A binder at this site on the bacterial enamine deaminase RidA faces mixed chemistry. Leucines and prolines offer nonpolar surface, but they lie among charged side chains, mostly acidic, and loops with exposed backbone groups. Covering the greasy parts risks stripping water from their polar neighbours without compensation.

Target sequence: MDKPEFFLTPGYGEKLRDLLHYSQAVKIGNRVEISGQGGWNDDLEIPTSLEDEIAQAFRNVERTLAAAGAGWEHVVHVNSYHVGGFPPAVNETMSKLYRHYMPDHAPIWTQVGVEALGLPTMHVEIRVTAILA

Starting minibinder, 92 residues: GLKVSGSIKVAIFKARNKEALKEFAEVQARKAKVYTSKSGNKMILVFEDEKTGRYSIMYFDFENLTLYYFINLTKEEAEEVLEELLKRLKRS

Predicted complex (target, then binder):
């Protein structure tokens, strides 16, 4: 049985571990799971533009996967959580970024509207499952 | 379950490290209206989300290593919470 290995995103990951006692990624054998990533920078600040916030969340997913030896090319399942409903910009931006980060495949996706997320003014949070070959 | 009947919702976090909690508070304060106690033992941060018209309030008690995070408040609820928290600030 493969023991779980836990990973922190460079920059903000250690801060969140110290504050809230959790990790950003876990690897069990060839499967990687990540904690949900918002659109924060390393100071946990959220961009004012929704498109910029979503783009930063995708970069944070990329950084978190990389800490565990994975990338967007390994992602098979996306769960995304949204505050403020689904104006057209949400899915236009999500699908554009899916094409950019995963040009050679399309993952499965569940999208959910929620009342609030973990930081004030957060409008998106993304967790993924990745499978390494 | 999460209450949706109009009750004020709060999440309570215990920090293990005062320095980490203060650093987090300082970062969050950059985007908030800030109220502090004279002793520096307590801090209130008020956030307005322009996209939803809703408010959030973070109340830091550095003496007890506790963060009270009031989420998804109407303007009226935020005013009510802030008024109560300001009374606590005056006592420290």

Every structure and outcome here reflects a computed view of the interface, and none was measured in a laboratory. Each candidate was made from the working design, the best binder up to that point. Residues belong to the binder unless marked as the target's.

## Candidate 1: Leu2 and Ala20

Leu2 to Arg with Ala20 to Ile left predicted binding about the same, and neither was kept. On the first helix, Ala20 had rested against target Asp18, and isoleucine also reached target Leu19. Elsewhere, Lys9 stopped packing against target Glu115. Position 2, in a loop, made no lasting contact with either side chain.

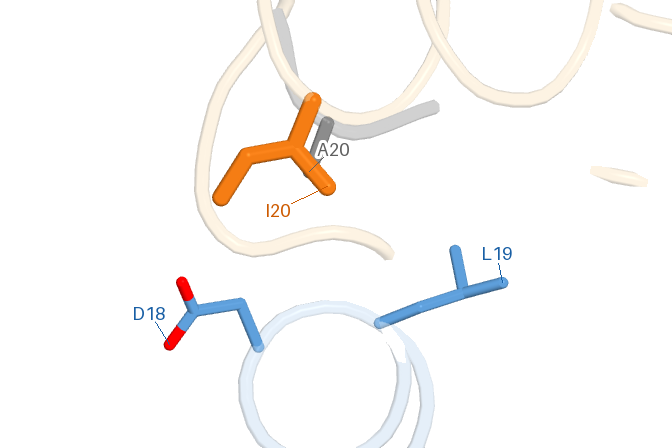
Ala20 to Ile, with the old side chain in gray, the new one in orange and target Asp18 and Leu19 in blue. Throughout, dashed lines are the polar contacts of just the one model drawn; the discussion ignores those that don't recur across predictions.

## Candidate 2: Ala20 and Leu21

Ala20 to Gly with Leu21 to His was expected to hurt greatly and was dropped. The original pair had met target Asp18 and grazed target Leu19, whereas the variant could not be placed reliably. Flexible glycine and polar histidine may each have unsettled the first helix.

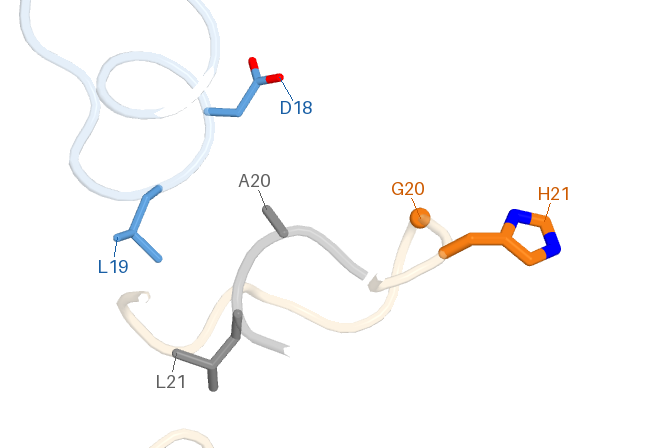
Ala20 to Gly and Leu21 to His, laid onto the earlier design's pose beside target Asp18 and Leu19.

## Candidate 3: Ala20

Ala20 to Leu made little difference to predicted binding and was set aside. Leucine lay against target Asp18 just as alanine had, so the extra bulk found no new partner, and Lys9 again lost its packing against target Glu115.

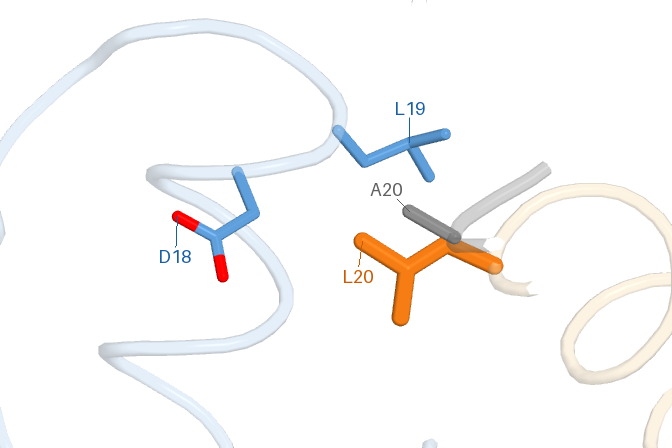
Ala20 to Leu near target Asp18 and Leu19.

## Candidate 4: Ala20

Ala20 to Lys was predicted to impair binding and was discarded. A salt bridge with target Asp18 might have seemed likely, but no dependable binding arrangement emerged. Since isoleucine and leucine were tolerated, charge was a likelier problem than size.

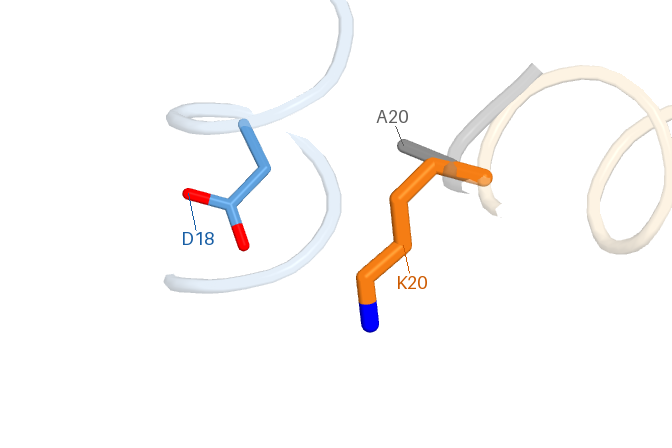
Ala20 to Lys beside target Asp18.

## Candidate 5: Lys31 and Glu48

Lys31 to Glu with Glu48 to Asp was expected to hurt, so the working design stood. Lys31, on the first helix, had lain against target Glu45 and hydrogen-bonded to the backbone of target Ile46, while Glu48, on the third strand, only brushed target Thr121. The variant's placement was uncertain. Repulsion from target Glu45 was a plausible cause, though the substitutions were not separated.

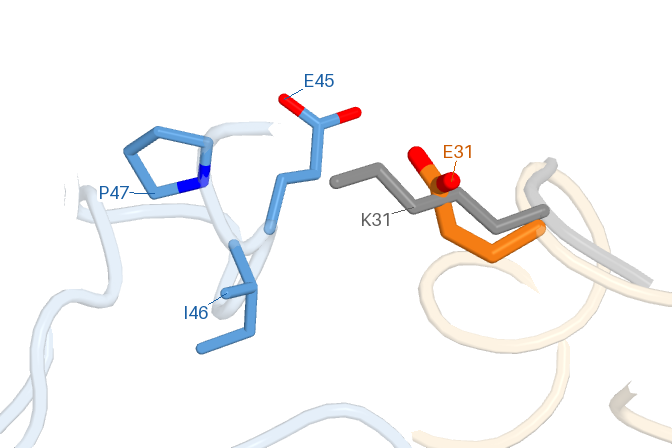
Lys31 to Glu with target Glu45, Ile46 and Pro47.

## Candidate 6: Val27 and Tyr69

Val27 to Met with Tyr69 to Leu was predicted to be roughly neutral and was not retained. Methionine extended the first helix's contact with target Asp43 to target Lys15. On the fifth strand, leucine only skimmed target Gly118 and Pro120, where tyrosine had pressed against the proline. Lys9 also lost its salt bridge to target Glu115. Gains and losses may have cancelled.

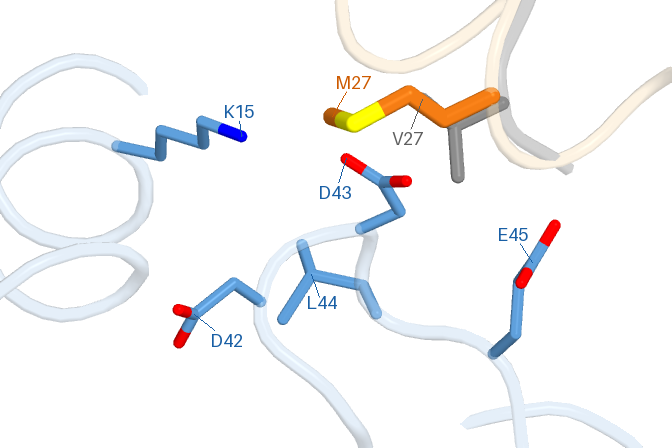
Val27 to Met among target Lys15, Asp43, Leu44 and Glu45.

## Candidate 7: Lys31

Lys31 to Arg was expected neither to help nor to hurt, and lysine stayed. Arginine exchanged the contacts with target Glu45 and Ile46 for a hydrogen bond to target Thr121, while Tyr69 gained contact with target Leu119. Another long, positive hydrogen-bond donor apparently served equally well.

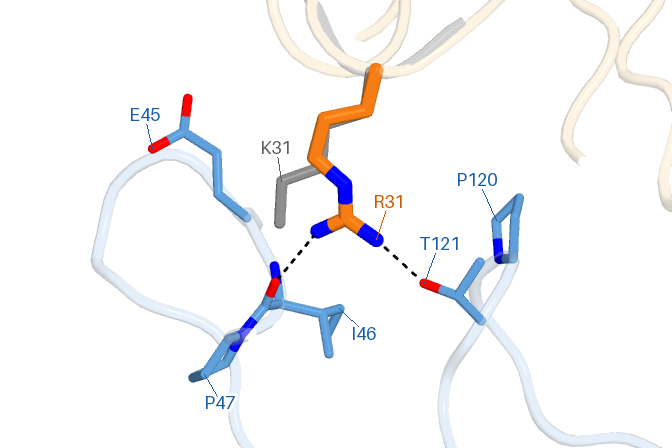
Lys31 to Arg with target Glu45, Ile46, Pro120 and Thr121.

## Candidate 8: Asp49 and Tyr69

Asp49 to Gln with Tyr69 to Trp impaired predicted binding and was dropped. Asp49, on the third strand, had touched target Thr121 and hydrogen-bonded to target His123, while Tyr69 covered target Pro120. Either larger replacement might have fitted poorly, but without a trustworthy model of the complex the cause stayed open.

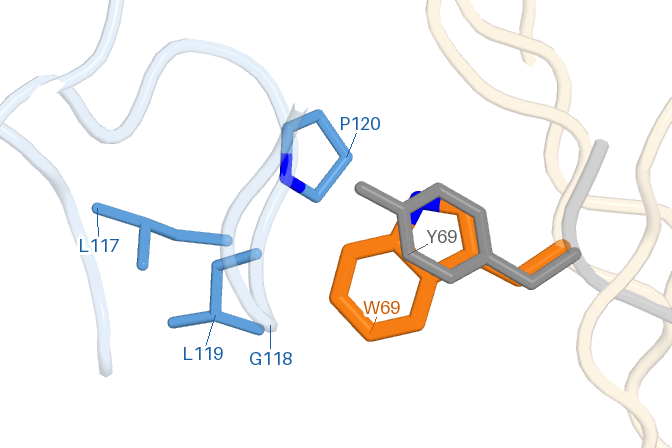
Tyr69 to Trp, laid onto the earlier design's pose beside target Leu117 through Pro120.

## Candidate 9: Ala15

Ala15 to Pro was predicted to improve binding and entered the working design. In the loop before the first helix, alanine had scarcely reached target Leu19, whereas proline settled against it. Tyr69 also gained a hydrogen bond to the backbone of target Leu117. The proline ring probably supplied nonpolar surface for the leucine while stiffening the loop.

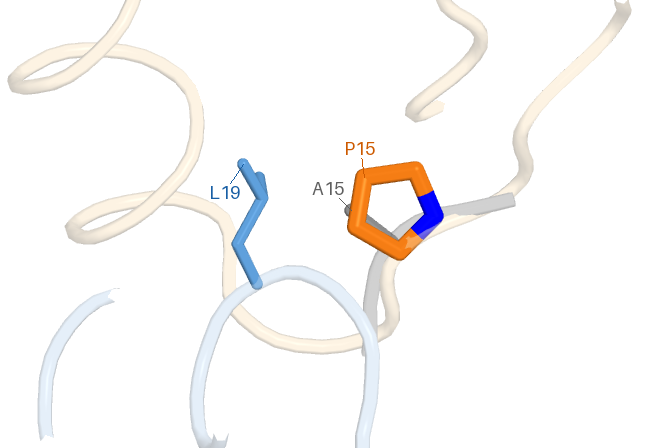
Ala15 to Pro beside target Leu19.

## Candidate 10: Asn17 and Ser56

Asn17 to Arg with Ser56 to Leu was expected to hurt severely, and neither was kept. Asn17, in a loop, had grazed target Asp18, and Ser56, on the fourth strand, had sat against target Pro120. The variant found no reliable placement. Leucine may have crowded that proline, although arginine could also have contributed.

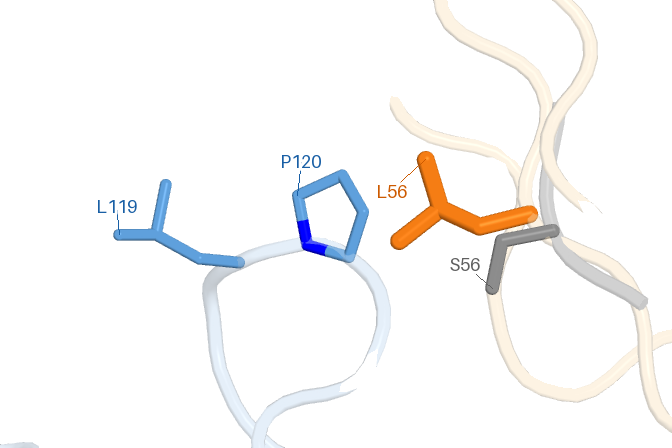
Ser56 to Leu near target Leu119 and Pro120.

## Candidate 11: Phe13 and Lys51

Phe13 to Ile with Lys51 to Leu was expected to help, and both were carried forward. On the first strand, isoleucine preserved the contact with target Leu20. At loop position 51, leucine stayed against target His123 but gave up lysine's contact with target Leu50 and its hydrogen bond to the backbone of target Thr48.

Elsewhere, Arg16 gained packing and a backbone hydrogen bond with target Asp18, while approaching the like charge of target Arg17. Ala20 and Leu21 loosened their contacts, and Tyr69 lost its bond to target Leu117. These mixed changes did not clearly explain the gain.

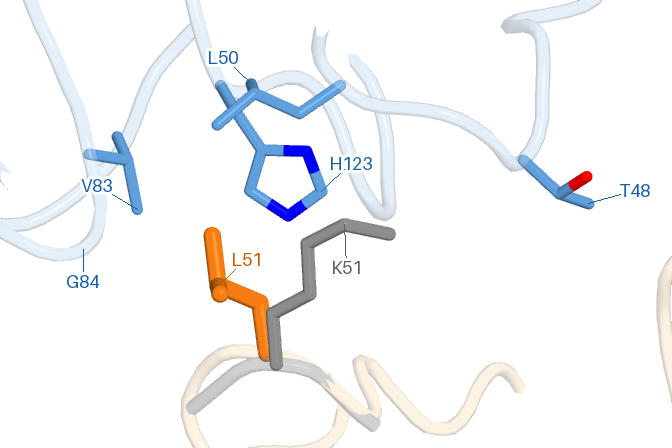
Lys51 to Leu with target Thr48, Leu50 and His123.

## Candidate 12: Arg16 and Lys31

Arg16 to Pro with Lys31 to Gly was predicted to impair binding and was rejected. In the loop, proline still touched target Asp18 but lacked arginine's salt bridge and backbone hydrogen bond. Glycine lost the bond to target Ile46, and Gln28 lost its own to the backbone of target Leu44. These losses probably outweighed any relief of repulsion from target Arg17.

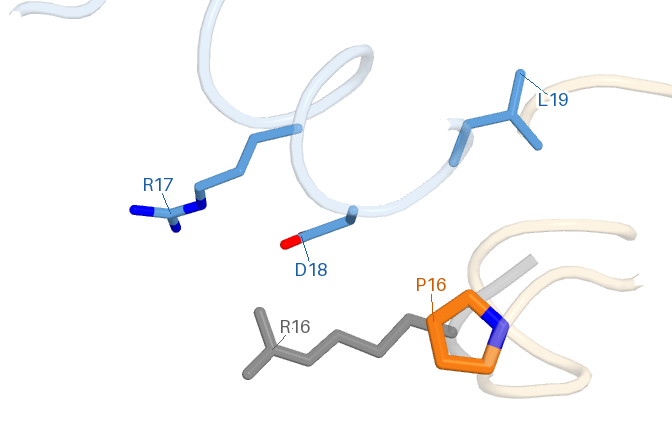
Arg16 to Pro beside target Arg17, Asp18 and Leu19.

## Candidate 13: Ala20 and Ile71

Ala20 to Leu with Ile71 to Pro improved predicted binding, and both joined the working design. Alanine had by now only brushed target Asp18, whereas leucine spanned target Lys15, Asp18 and Leu19. At loop position 71, proline firmed up a marginal contact with target Ala116. Tyr69 gained hydrogen bonds to the backbone of target Leu117 and Leu119, while Arg16 lost its packing and backbone bond with target Asp18. Leucine alone had been neutral earlier, so the gain may have come from the proline, the changed surroundings or the combination.

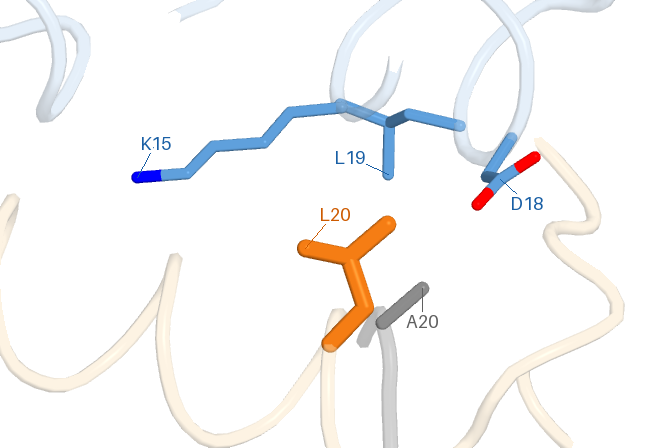
Ala20 to Leu with target Lys15, Asp18 and Leu19.

## Candidate 14: Arg30

Arg30 to Glu was expected to hurt, so arginine remained. Its salt bridge from the first helix to target Glu45 gave way to two negative charges close together. With no other substitution involved, this pointed to a preference for positive charge here.

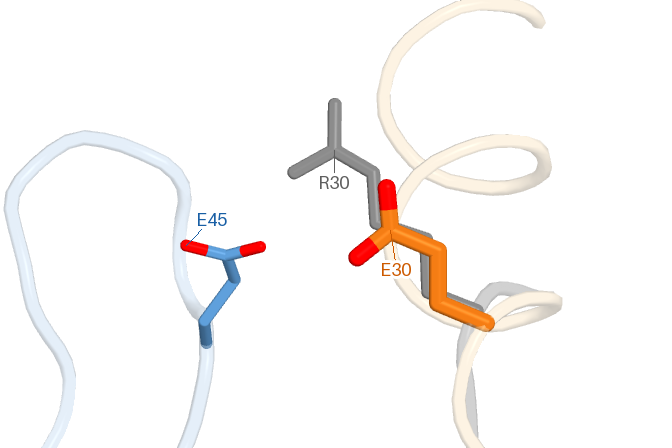
Arg30 to Glu beside target Glu45.

## Candidate 15: Pro15 and Arg88

Pro15 to Ala with Arg88 to Glu was predicted to impair binding and was not adopted. Alanine again only grazed target Leu19, while position 88, on the second helix, had no stable contact before or after. Given candidate 9, losing the proline was the likelier cause.

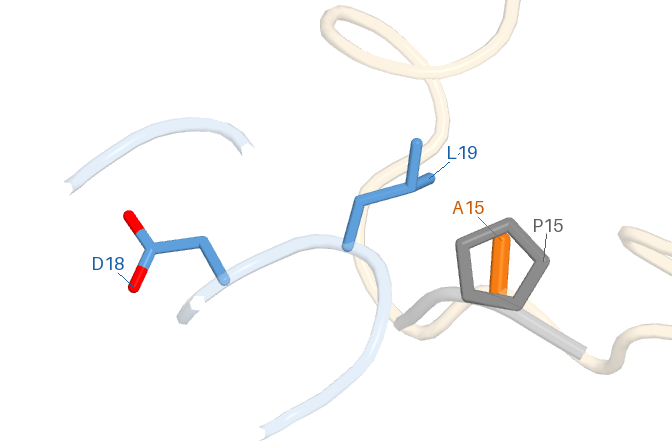
Pro15 to Ala near target Asp18 and Leu19.

## Candidate 16: Phe47 and Ser56

With Phe47 to Tyr and Ser56 to Asn, predicted binding hardly moved, and the working design was unchanged. On the third strand, tyrosine kept an aromatic ring against target Pro120 and added target Thr121, while asparagine met that proline more fully than serine had. Leu51 reached target Gly84, but Asp49 lost target Thr121. The contacts seemed to be redistributed without net benefit.

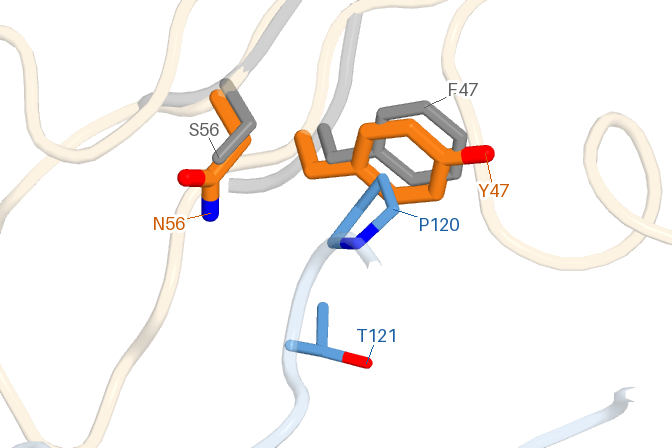
Phe47 to Tyr and Ser56 to Asn with target Pro120 and Thr121.

## Candidate 17: Phe47 and Asp49

Phe47 to Leu with Asp49 to Asn was expected to hurt greatly and was discarded. Leucine still met target Pro120, and asparagine still hydrogen-bonded to target His123, though it no longer lay against target Thr121. Such modest changes did not explain so large a drop. The aromatic ring, the negative charge or both may have mattered.

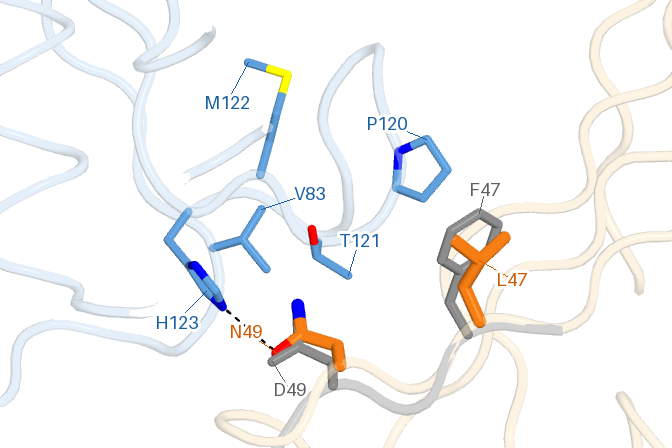
Phe47 to Leu and Asp49 to Asn near target Pro120, Thr121 and His123.

## Candidate 18: Gln28 and Tyr69

Gln28 to Phe with Tyr69 to Phe sharply impaired predicted binding, and neither was retained. On the first helix, Phe28 touched target Leu44, Leu119 and Pro120 but could not replace glutamine's hydrogen bond to the backbone of target Leu44. Phe69 kept tyrosine's packing but lost its bonds to target Leu117 and Leu119. Phe24 and Val27 also lost contacts. Nonpolar rings may have left target backbone groups covered but unpaired.

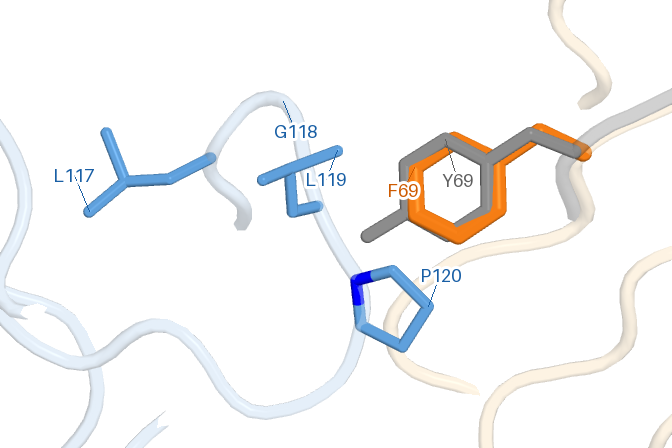
Tyr69 to Phe beside target Leu117 through Pro120.

## Candidate 19: Asn72

Asn72 to Arg was expected to hurt, and asparagine stayed. In this loop, arginine kept the contact with target Glu115 and added both a salt bridge and a hydrogen bond to its backbone. These apparently favorable contacts did not account for the outcome.

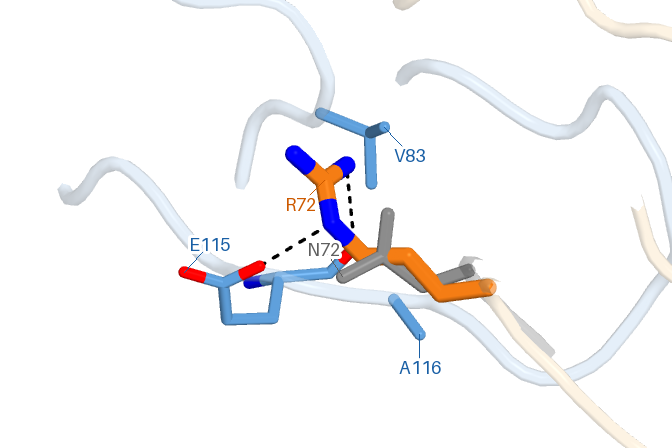
Asn72 to Arg with target Val83, Glu115 and Ala116.

## What the predictions favor

Candidate 13 was the best design overall, with a confidently modelled interface and far better predicted binding than the start. It carried Phe13 to Ile, Ala15 to Pro, Ala20 to Leu, Lys51 to Leu and Ile71 to Pro.

Final sequence: GLKVSGSIKVAIIKPRNKELLKEFAEVQARKAKVYTSKSGNKMILVFEDELTGRYSIMYFDFENLTLYYFPNLTKEEAEEVLEELLKRLKRS

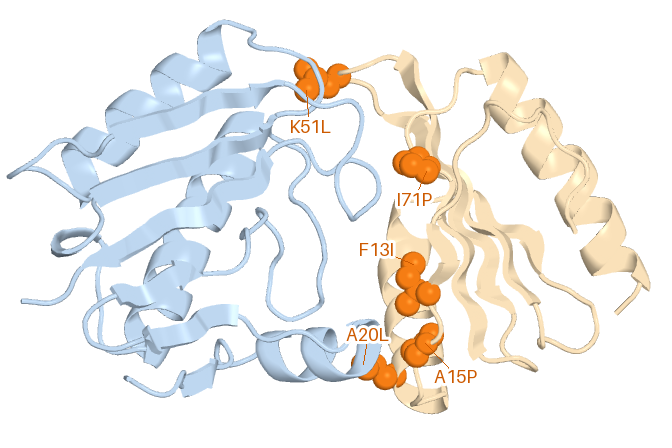
The whole final complex, with the target in pale blue, the binder in pale orange and side chains that differ from the start as orange spheres.

The predictions favored nonpolar cover for the target's helical patch, with Ile13 against target Leu20 and the binder's Pro15 and Leu20 against target Leu19. Of these, only Pro15 showed a benefit on its own. Phe47, Met58 and Tyr69 surrounded target Pro120, while Leu51 met target His123 and Pro71 met target Ala116. Both phenylalanine and tyrosine appeared acceptable at position 47.

Around that packing, the predictions favored specific polar partners: a positive side chain at 30 for target Glu45, hydrogen-bonding side chains at 28, 31 and 69 for the target's loops, and aspartate at 49 for target His123. The clearest things to avoid were glutamate at 30, lysine at 20 and arginine at 72. Paired substitutions also cautioned, less directly, against glycine in the first helix, leucine at 47 or 56, and trading hydrogen bonds to the target's backbone for nonpolar bulk.